Mutating a minibinder against a cytoplasmic protein from Anaerolineae

The surface covered by the binder was a patchwork of helices, loops and short stretches of strand, with hydrophobic side chains and glycines lying among charged residues. It belonged to a cytoplasmic protein from Anaerolineae, of which the sequence shown may be a single domain.

Target sequence: MKYTVDSDIYSVYPDLYTGIAVLSGVNNSASPPEVVALLAEAEARLRAGGGPRPASEHPHVAAWRAAYSTFGVKPSKYRSAVEALARRVLKGGDLPHINKLVDLGNCLSVKYVLPIAAYDLDRVTGDIVIKFATGDEEFVPLGTTEVEHPEPGEVVYTDSDGKEALSRRWNWRQSDKAKAVEGTERVLLTVEGVNRIPRETVERATKELIELLQQFCGGKAQYFLLHKEEQEAEFEV

Starting binder, 68 residues: NKVSEEDMKIIEELMKELTDLANELGDKDAGPFLIIAKRFVAKGNAKAAKRFLRKPIKMLKELRDALN

Structure prediction before any mutation:
Amino acid sequence: MKYTVDSDIYSVYPDLYTGIAVLSGVNNSASPPEVVALLAEAEARLRAGGGPRPASEHPHVAAWRAAYSTFGVKPSKYRSAVEALARRVLKGGDLPHINKLVDLGNCLSVKYVLPIAAYDLDRVTGDIVIKFATGDEEFVPLGTTEVEHPEPGEVVYTDSDGKEALSRRWNWRQSDKAKAVEGTERVLLTVEGVNRIPRETVERATKELIELLQQFCGGKAQYFLLHKEEQEAEFEV
Amino acid sequence: NKVSEEDMKIIEELMKELTDLANELGDKDAGPFLIIAKRFVAKGNAKAAKRFLRKPIKMLKELRDALN
Repeated sequence: MKYTVDSDIYSVYPDLYTGIAVLSGVNNSASPPEVVALLAEAEARLRAGGGPRPASEHPHVAAWRAAYSTFGVKPSKYRSAVEALARRVLKGGDLPHINKLVDLGNCLSVKYVLPIAAYDLDRVTGDIVIKFATGDEEFVPLGTTEVEHPEPGEVVYTDSDGKEALSRRWNWRQSDKAKAVEGTERVLLTVEGVNRIPRETVERATKELIELLQQFCGGKAQYFLLHKEEQEAEFEV
Repeated sequence: NKVSEEDMKIIEELMKELTDLANELGDKDAGPFLIIAKRFVAKGNAKAAKRFLRKPIKMLKELRDALN
């Protein structure tokens, strides 16, 4: 299986760094109290370190807002995944507890203030490609059966030879197709930095994510870092 | 697949309109939109290039009209 960022993406986002964690043989179930405590600690640290300031003033959130504006989306209307989490936490809300894979992903997303997504590789058809949408791709929103189409020029994650979208507006919304569920055994997680977010921050977040995933879910892990000079990862699952 | 001469003319007019609107507003940058449209043209996808360009044009027109 391949994960490829289309070279056109790097023509617009030359400092995109994508940390990739591929795990096989994981045991995904409801989060134990230890994982819940890690998530709660990350939430508390964000509240304490950020104070009462708006999430939009965080440098990483601002970087992602600029990325959304660059492909023609109003960031005040469509928020990146990490901004949505940060806003909920900074307003005093707790993040939901879904399963170990998702909750550990959200824990690190809040800790590093980076968007992190999880895809069940058994629910992905063929290779994954990140590209500018043509507008003909099919997307089924999480929890629905209605087919939508991305708008031309938005960034999408795709499978099925680029015909189906796994996400819309980059990391704004994930499809129902490849969501991580209880019983997921093969997973891909992504950690994304754009617009001067340091490569080293993406690397550190991805490596810590792998350590926590192996600790609580087990399995074998593979690490990749994609950037303008290394645009594709190939891995066995 | 190449974009036809007729489609290229339409796309160039849309890119000019977008650039002129961005310059009129003074604090808007058409550059990223032009780059994305040119990538669709390089791939022979005139439909996507045209559909994409119309959206920021509409957005900037609405902003200009709101300022007047």

Every structure and binding effect described here came from prediction, and none was measured.

In the starting model, the binder met the target with its second and third helices. From helix 2, Pro32, Phe33 and Ile35 rested on target Thr70, Gly72 and Val12, respectively. Binder Ile36 lay against target Phe71 and Phe132, and binder Phe40 covered target Phe132, Ala133, Thr134 and Gly153. Binder Arg39 and Lys43 formed salt bridges with target Asp8, and Lys43 also reached target Asp6. From helix 3, Arg51, Phe52 and Lys55 lined the target stretch from Glu151 to Gly153.

Each mutant was made from the baseline, meaning the best design up to that point, and was compared with it.

Mutant 1. Ile35Gln/Ile36Pro/Lys55Ile was computed to be unfavorable, and the starting design remained the baseline. The mutant could not be placed reliably on the target, so only the old contacts offered clues. Binder Ile35 had touched target Val12, Ile36 had sat against target Phe71 and Phe132, and Lys55 had paired with target Glu151. Glutamine made a hydrophobic position polar, and isoleucine could not form a salt bridge. Proline, which lacks a backbone NH, may also have distorted helix 2. Any of these mutations could have been responsible.

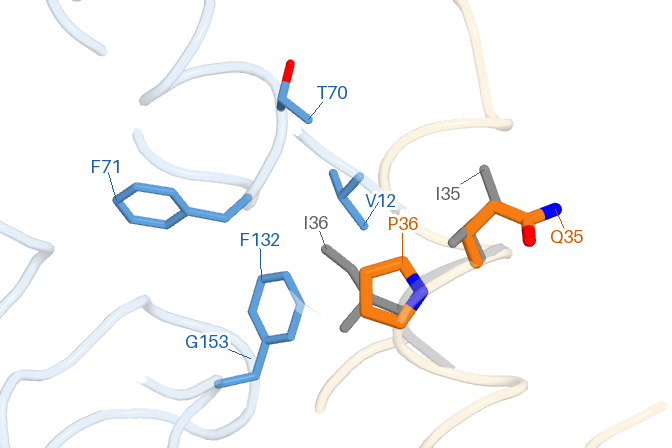
Ile35Gln and Ile36Pro laid onto the earlier design's pose near target Val12, Phe71 and Phe132, with old side chains in gray, new ones in orange and target residues in blue. Throughout, dashed lines are the polar contacts of just the one model drawn; the discussion ignores those that don't recur across predictions.

Mutant 2. Lys55Arg was predicted to boost binding greatly and became the baseline. In helix 3, the lysine had formed a salt bridge with target Glu151 while lying close to the like charge of target Arg169. Arginine kept the packing and salt bridge with Glu151 and added hydrogen bonds to the target backbone at Phe71, Gly72 and Pro152. Its broad guanidinium group can donate hydrogen bonds in several directions, which probably let it engage two separate segments of the target at once. Elsewhere, binder Phe33 gained contact with target Thr70, and binder Met59 with target Gly72.

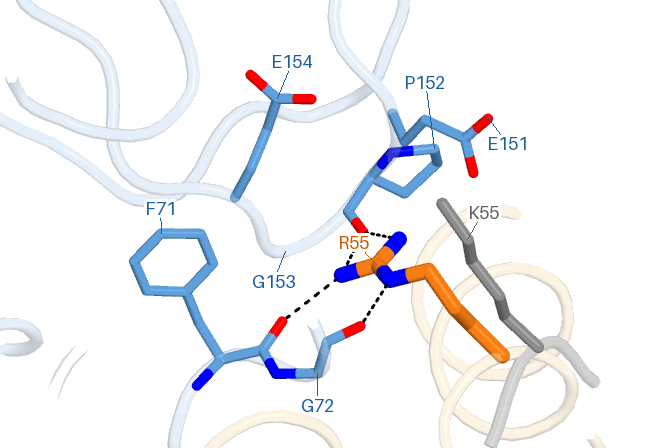
Lys55Arg beside target Phe71, Gly72, Glu151 and Pro152.

Mutant 3. Ala48Ile was far inferior by the score and was discarded. The alanine, in binder helix 3, had only grazed target Thr134 and Pro152, and with isoleucine no dependable complex emerged. A light contact can look like room for a larger side chain, but this result suggested a tight space in which extra bulk kept the surfaces apart.

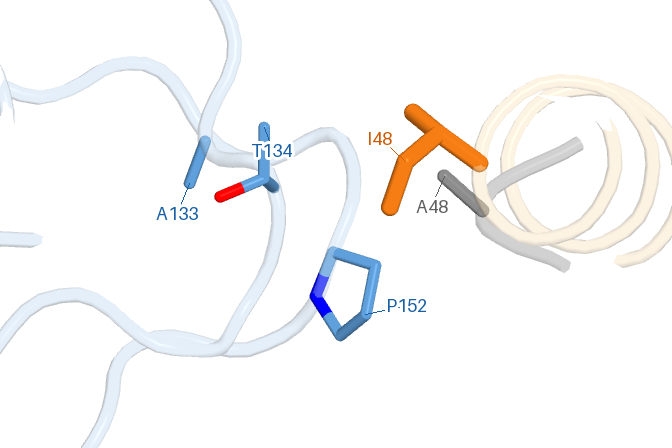
Ala48Ile near target Ala133, Thr134 and Pro152.

Mutant 4. Ala48Val was computed to be highly unfavorable, so alanine stayed. Valine is smaller than isoleucine, yet it too left the binder without a credible placement. Both residues branch at the beta carbon, putting bulk next to the backbone, and both suit a helix less well than alanine. Crowding against target Thr134 and Pro152, a less stable helix, or both could have accounted for the two results.

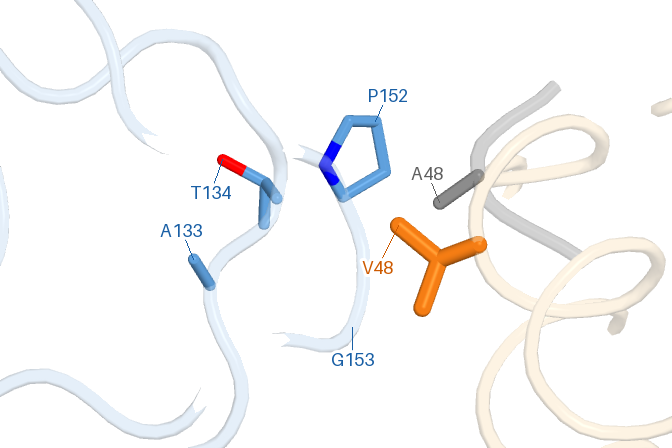
Ala48Val near target Thr134, Pro152 and Gly153.

Mutant 5. Phe40Met left predicted binding about the same, and the baseline kept phenylalanine. From helix 2, the ring had covered target Ala133, Thr134 and Gly153. Methionine leaned on target Pro152 instead, while binder Ala48 settled against target Thr134. An aromatic ring was apparently not essential here, since a long, flexible hydrophobic chain found comparable packing.

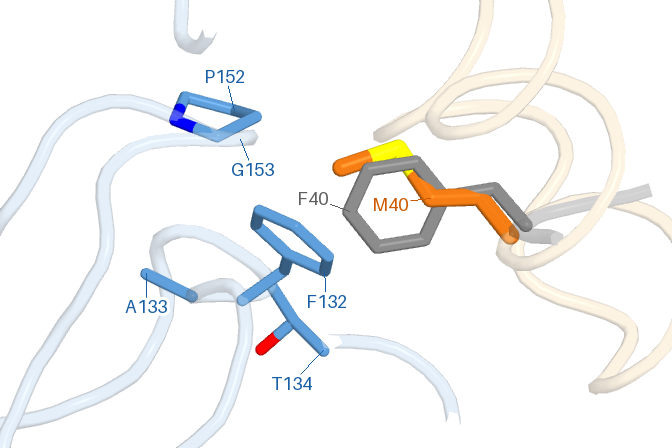
Phe40Met among target Ala133, Thr134, Pro152 and Gly153.

Mutant 6. Phe40Val was predicted to diminish binding sharply and was not kept. The packing of phenylalanine on target Ala133, Thr134 and Gly153 gave way to a complex too uncertain to interpret. Read alongside the methionine result, this suggested that position 40 needed reach as well as hydrophobicity. Short, branched valine probably could not span the distance to the target.

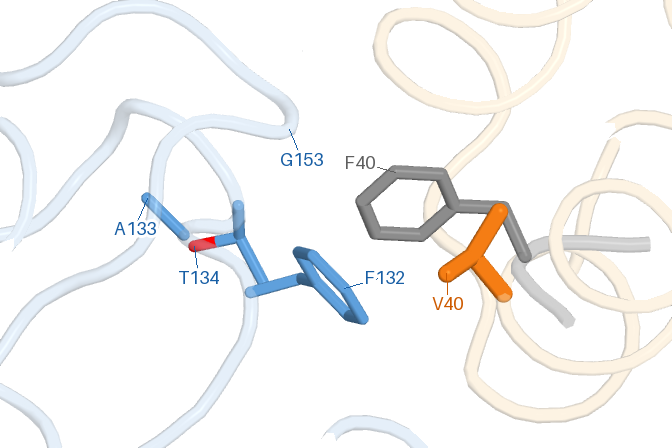
Phe40Val facing target Phe132, Ala133, Thr134 and Gly153.

Mutant 7. Arg51Gln proved superior by the score and was carried forward. Both side chains packed from helix 3 onto target Pro152, so the contacts did not explain the gain. The arginine had formed no salt bridge with the target, and neutral glutamine therefore gave up no charge pairing across the interface.

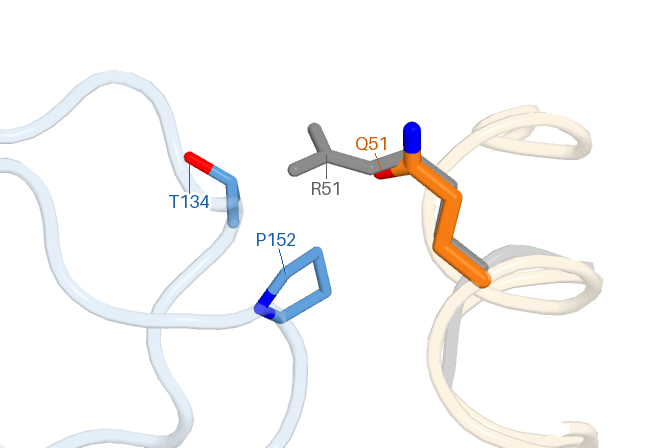
Arg51Gln next to target Thr134 and Pro152.

Mutant 8. For Met59His/Glu62Asn the computed effect was strongly unfavorable, and the baseline stood. Further along binder helix 3, Met59 had lain across target Gly72 and Lys74, and Glu62 had formed a salt bridge with that same lysine. The mutant yielded no trustworthy bound arrangement. Histidine is stiffer and more polar than methionine, and asparagine lacks the charge and length of glutamate. The pair may thus have loosened the hold on this target loop, although their separate effects were unknown.

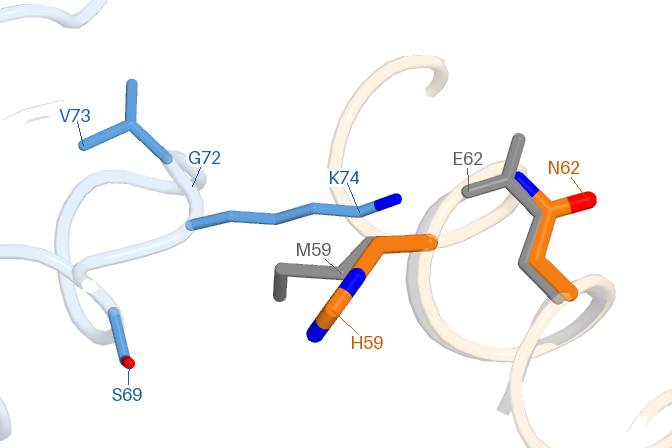
Met59His and Glu62Asn laid onto the earlier design's pose near target Gly72, Val73 and Lys74.

Mutant 9. Glu6Ala/Arg39Phe/Ala66Glu was predicted to boost binding, and all three mutations entered the baseline. Binder position 6, in helix 1, had no lasting contact with the target as either residue. At position 39 in helix 2, arginine's salt bridge with target Asp8 was exchanged for a ring that packed on target Asp8, Ser11 and Phe132. At position 66 in helix 3, where alanine had made no stable contact, glutamate formed a salt bridge with target Lys74. Binder Ile35 meanwhile lost its packing on target Val12. Broader packing and the new charge pair were both plausible contributors, but neither was tested alone.

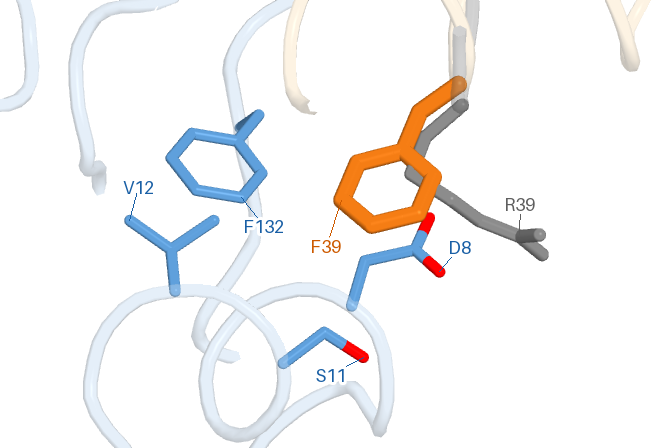
Arg39Phe against target Asp8, Ser11, Val12 and Phe132.

Mutant 10. Phe39Tyr/Ala48Gln/Gln51Trp came out far inferior by the score, and none of its mutations was retained. In the baseline, binder Phe39 had touched target Asp8, Ser11 and Phe132, while Ala48 and Gln51 both rested on target Pro152. All three replacements were larger, and the model gave no convincing position for the binder. Crowding at position 48 would have fitted the isoleucine and valine results, but the tyrosine hydroxyl or the bulky tryptophan could also have interfered.

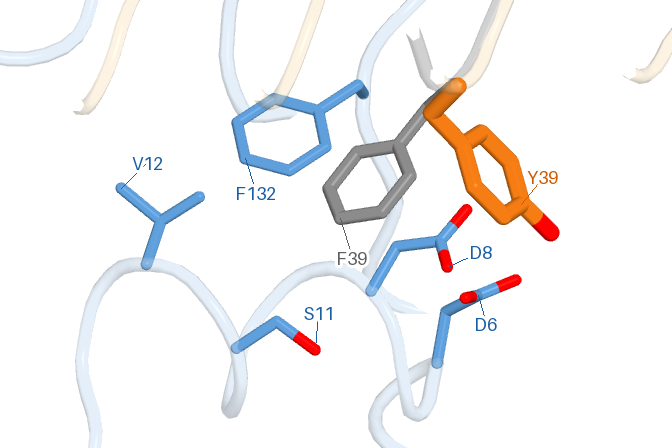
Phe39Tyr laid onto the earlier design's pose near target Asp8, Ser11 and Phe132.

Mutant 11. The helix 2 pair Phe33Arg/Ile35Leu was computed to be favorable and became the baseline. Phenylalanine had simply packed on target Ser69 and Thr70. Arginine still packed on Thr70, and it hydrogen-bonded to the backbone of both residues and to the Ser69 side chain. Such carbonyl and hydroxyl oxygens are natural partners for a guanidinium group. Binder Leu35 rested on target Ser11, whereas isoleucine had only brushed target Val12. Binder Asp29 also gained packing and a hydrogen bond with target Thr70, and binder Phe52 reached target Phe71. In exchange, packing was lost between binder Pro32 and target Thr70, binder Phe39 and target Phe132, and binder Arg55 and target Gly72. The gain could not be divided between the two mutations.

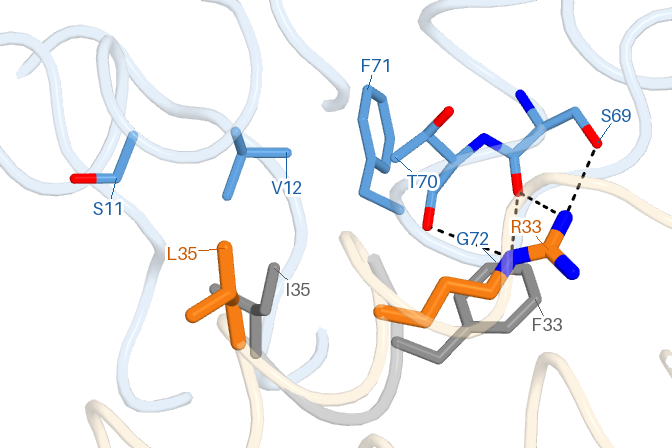
Phe33Arg and Ile35Leu with target Ser11, Val12, Ser69 and Thr70.

Mutant 12. With Pro32Ala, the computed effect was essentially neutral, and proline was retained. Either residue, early in binder helix 2, only skimmed target Val12 and Thr70. Binder Phe39 regained its packing on target Phe132, while binder Arg33 lost its packing on target Thr70. The proline ring seemed to contribute little that alanine could not.

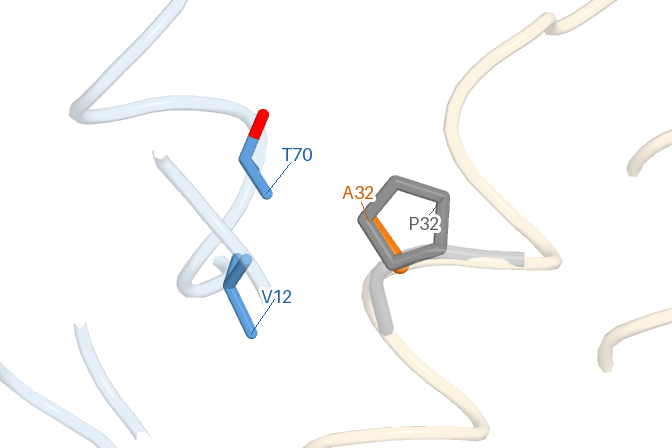
Pro32Ala near target Val12 and Thr70.

Mutant 13. Glu5Pro was about level with the baseline by the score and was not adopted. This helix 1 position made no persistent contact with the target before or after. Proline is often tolerated in the first turn of a helix, where its missing NH costs little, and that may have been the case here.

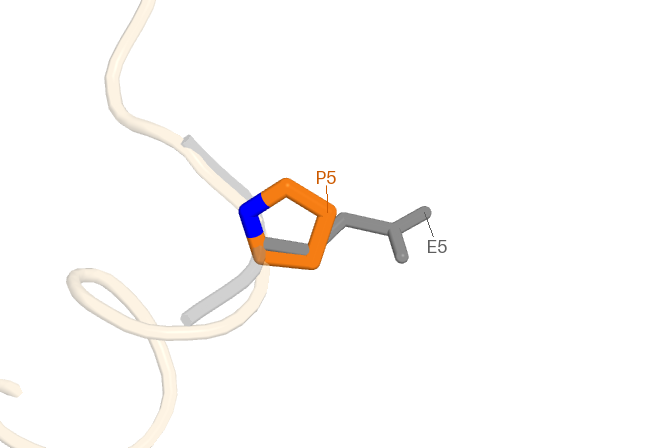
Glu5Pro, with no target residue close enough to be drawn.

Mutant 14. Lys47Arg made no real difference to predicted binding, so lysine stayed. The lysine, in binder helix 3, had held no steady contact with the target, whereas arginine formed a salt bridge with target Asp136. Charge pairs at the rim of an interface compete with water and restrict flexible side chains, which may explain why the new contact brought no clear benefit.

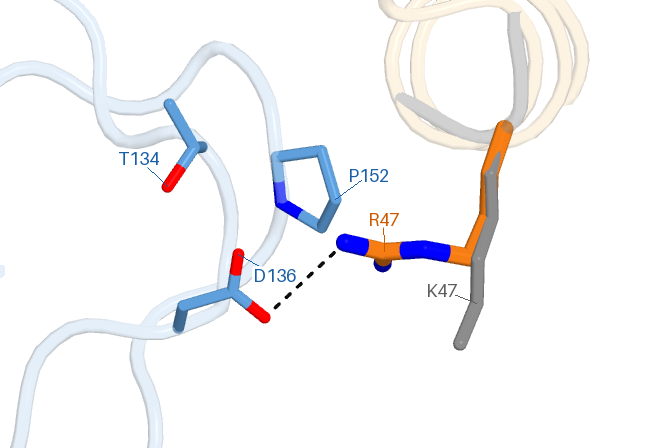
Lys47Arg near target Thr134, Asp136 and Pro152.

Mutant 15. Arg33Leu was predicted to diminish binding, and the baseline kept arginine. Leucine packed on target Phe71 but could not replace the hydrogen bonds to target Ser69 and Thr70. Binder Asp29 also lost its hold on target Thr70, and binder Ala48 its packing on target Pro152. New packing of binder Pro32 on target Thr70 and binder Phe39 on target Phe132 evidently did not compensate. This single mutation supported the inference that hydrogen bonding served position 33 better than hydrophobic contact alone.

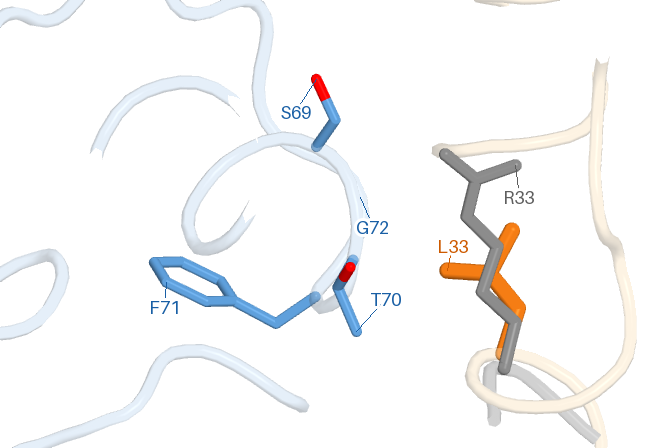
Arg33Leu beside target Ser69, Thr70, Phe71 and Gly72.

The best design overall was mutant 11, which carried Glu6Ala/Phe33Arg/Ile35Leu/Arg39Phe/Arg51Gln/Lys55Arg/Ala66Glu. It was far superior to the starting design by the score, and its interface was predicted with confidence.

Final binder sequence: NKVSEADMKIIEELMKELTDLANELGDKDAGPRLLIAKFFVAKGNAKAAKQFLRRPIKMLKELRDELN

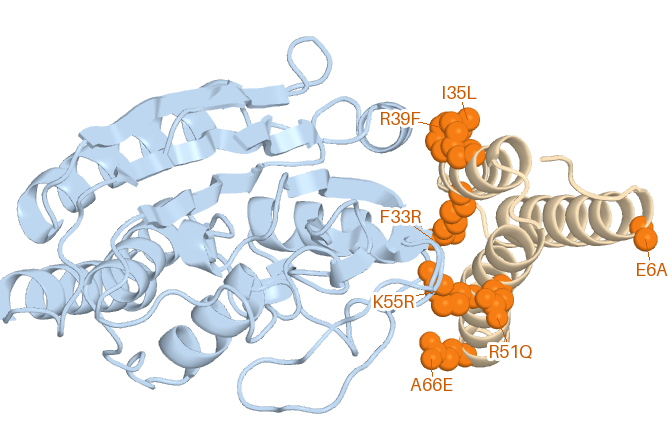
The whole final complex, with the target in pale blue, the binder in pale orange and the side chains that differ from the start as orange spheres.

Against this target, the predictions favored a hydrophobic center flanked by side chains that hydrogen-bonded to the target's backbone. The clearest preference was for arginine at binder position 55, which linked target Phe71, Gly72 and Pro152 while pairing with Glu151. Arginine was also favored at binder position 33, facing target Ser69 and Thr70, with binder Asp29 alongside. In the center, binder Ile36 and Phe52 met target Phe71, and Ile36 also covered target Val12 and Phe132. Position 40 called for a long hydrophobic side chain, phenylalanine or methionine. Beside target Pro152, the predictions favored a small alanine at binder position 48 and glutamine over arginine at 51.

At the edges, the favored design placed Leu35 and Phe39 against target Ser11 and paired Lys43 with target Asp8. Its Pro56 and Met59 covered target Gly72, and its Glu62 paired with target Lys74. The evidence for these positions came only from contacts or combined mutations, and the salt bridge from binder Glu66 was not among the final contacts.

The predictions argued against branched bulk at binder position 48, a short side chain at 40 and leucine in place of Arg33. Less specifically, they disfavored the combinations that put proline at 36, replaced both Met59 and Glu62, or enlarged positions 39, 48 and 51 together.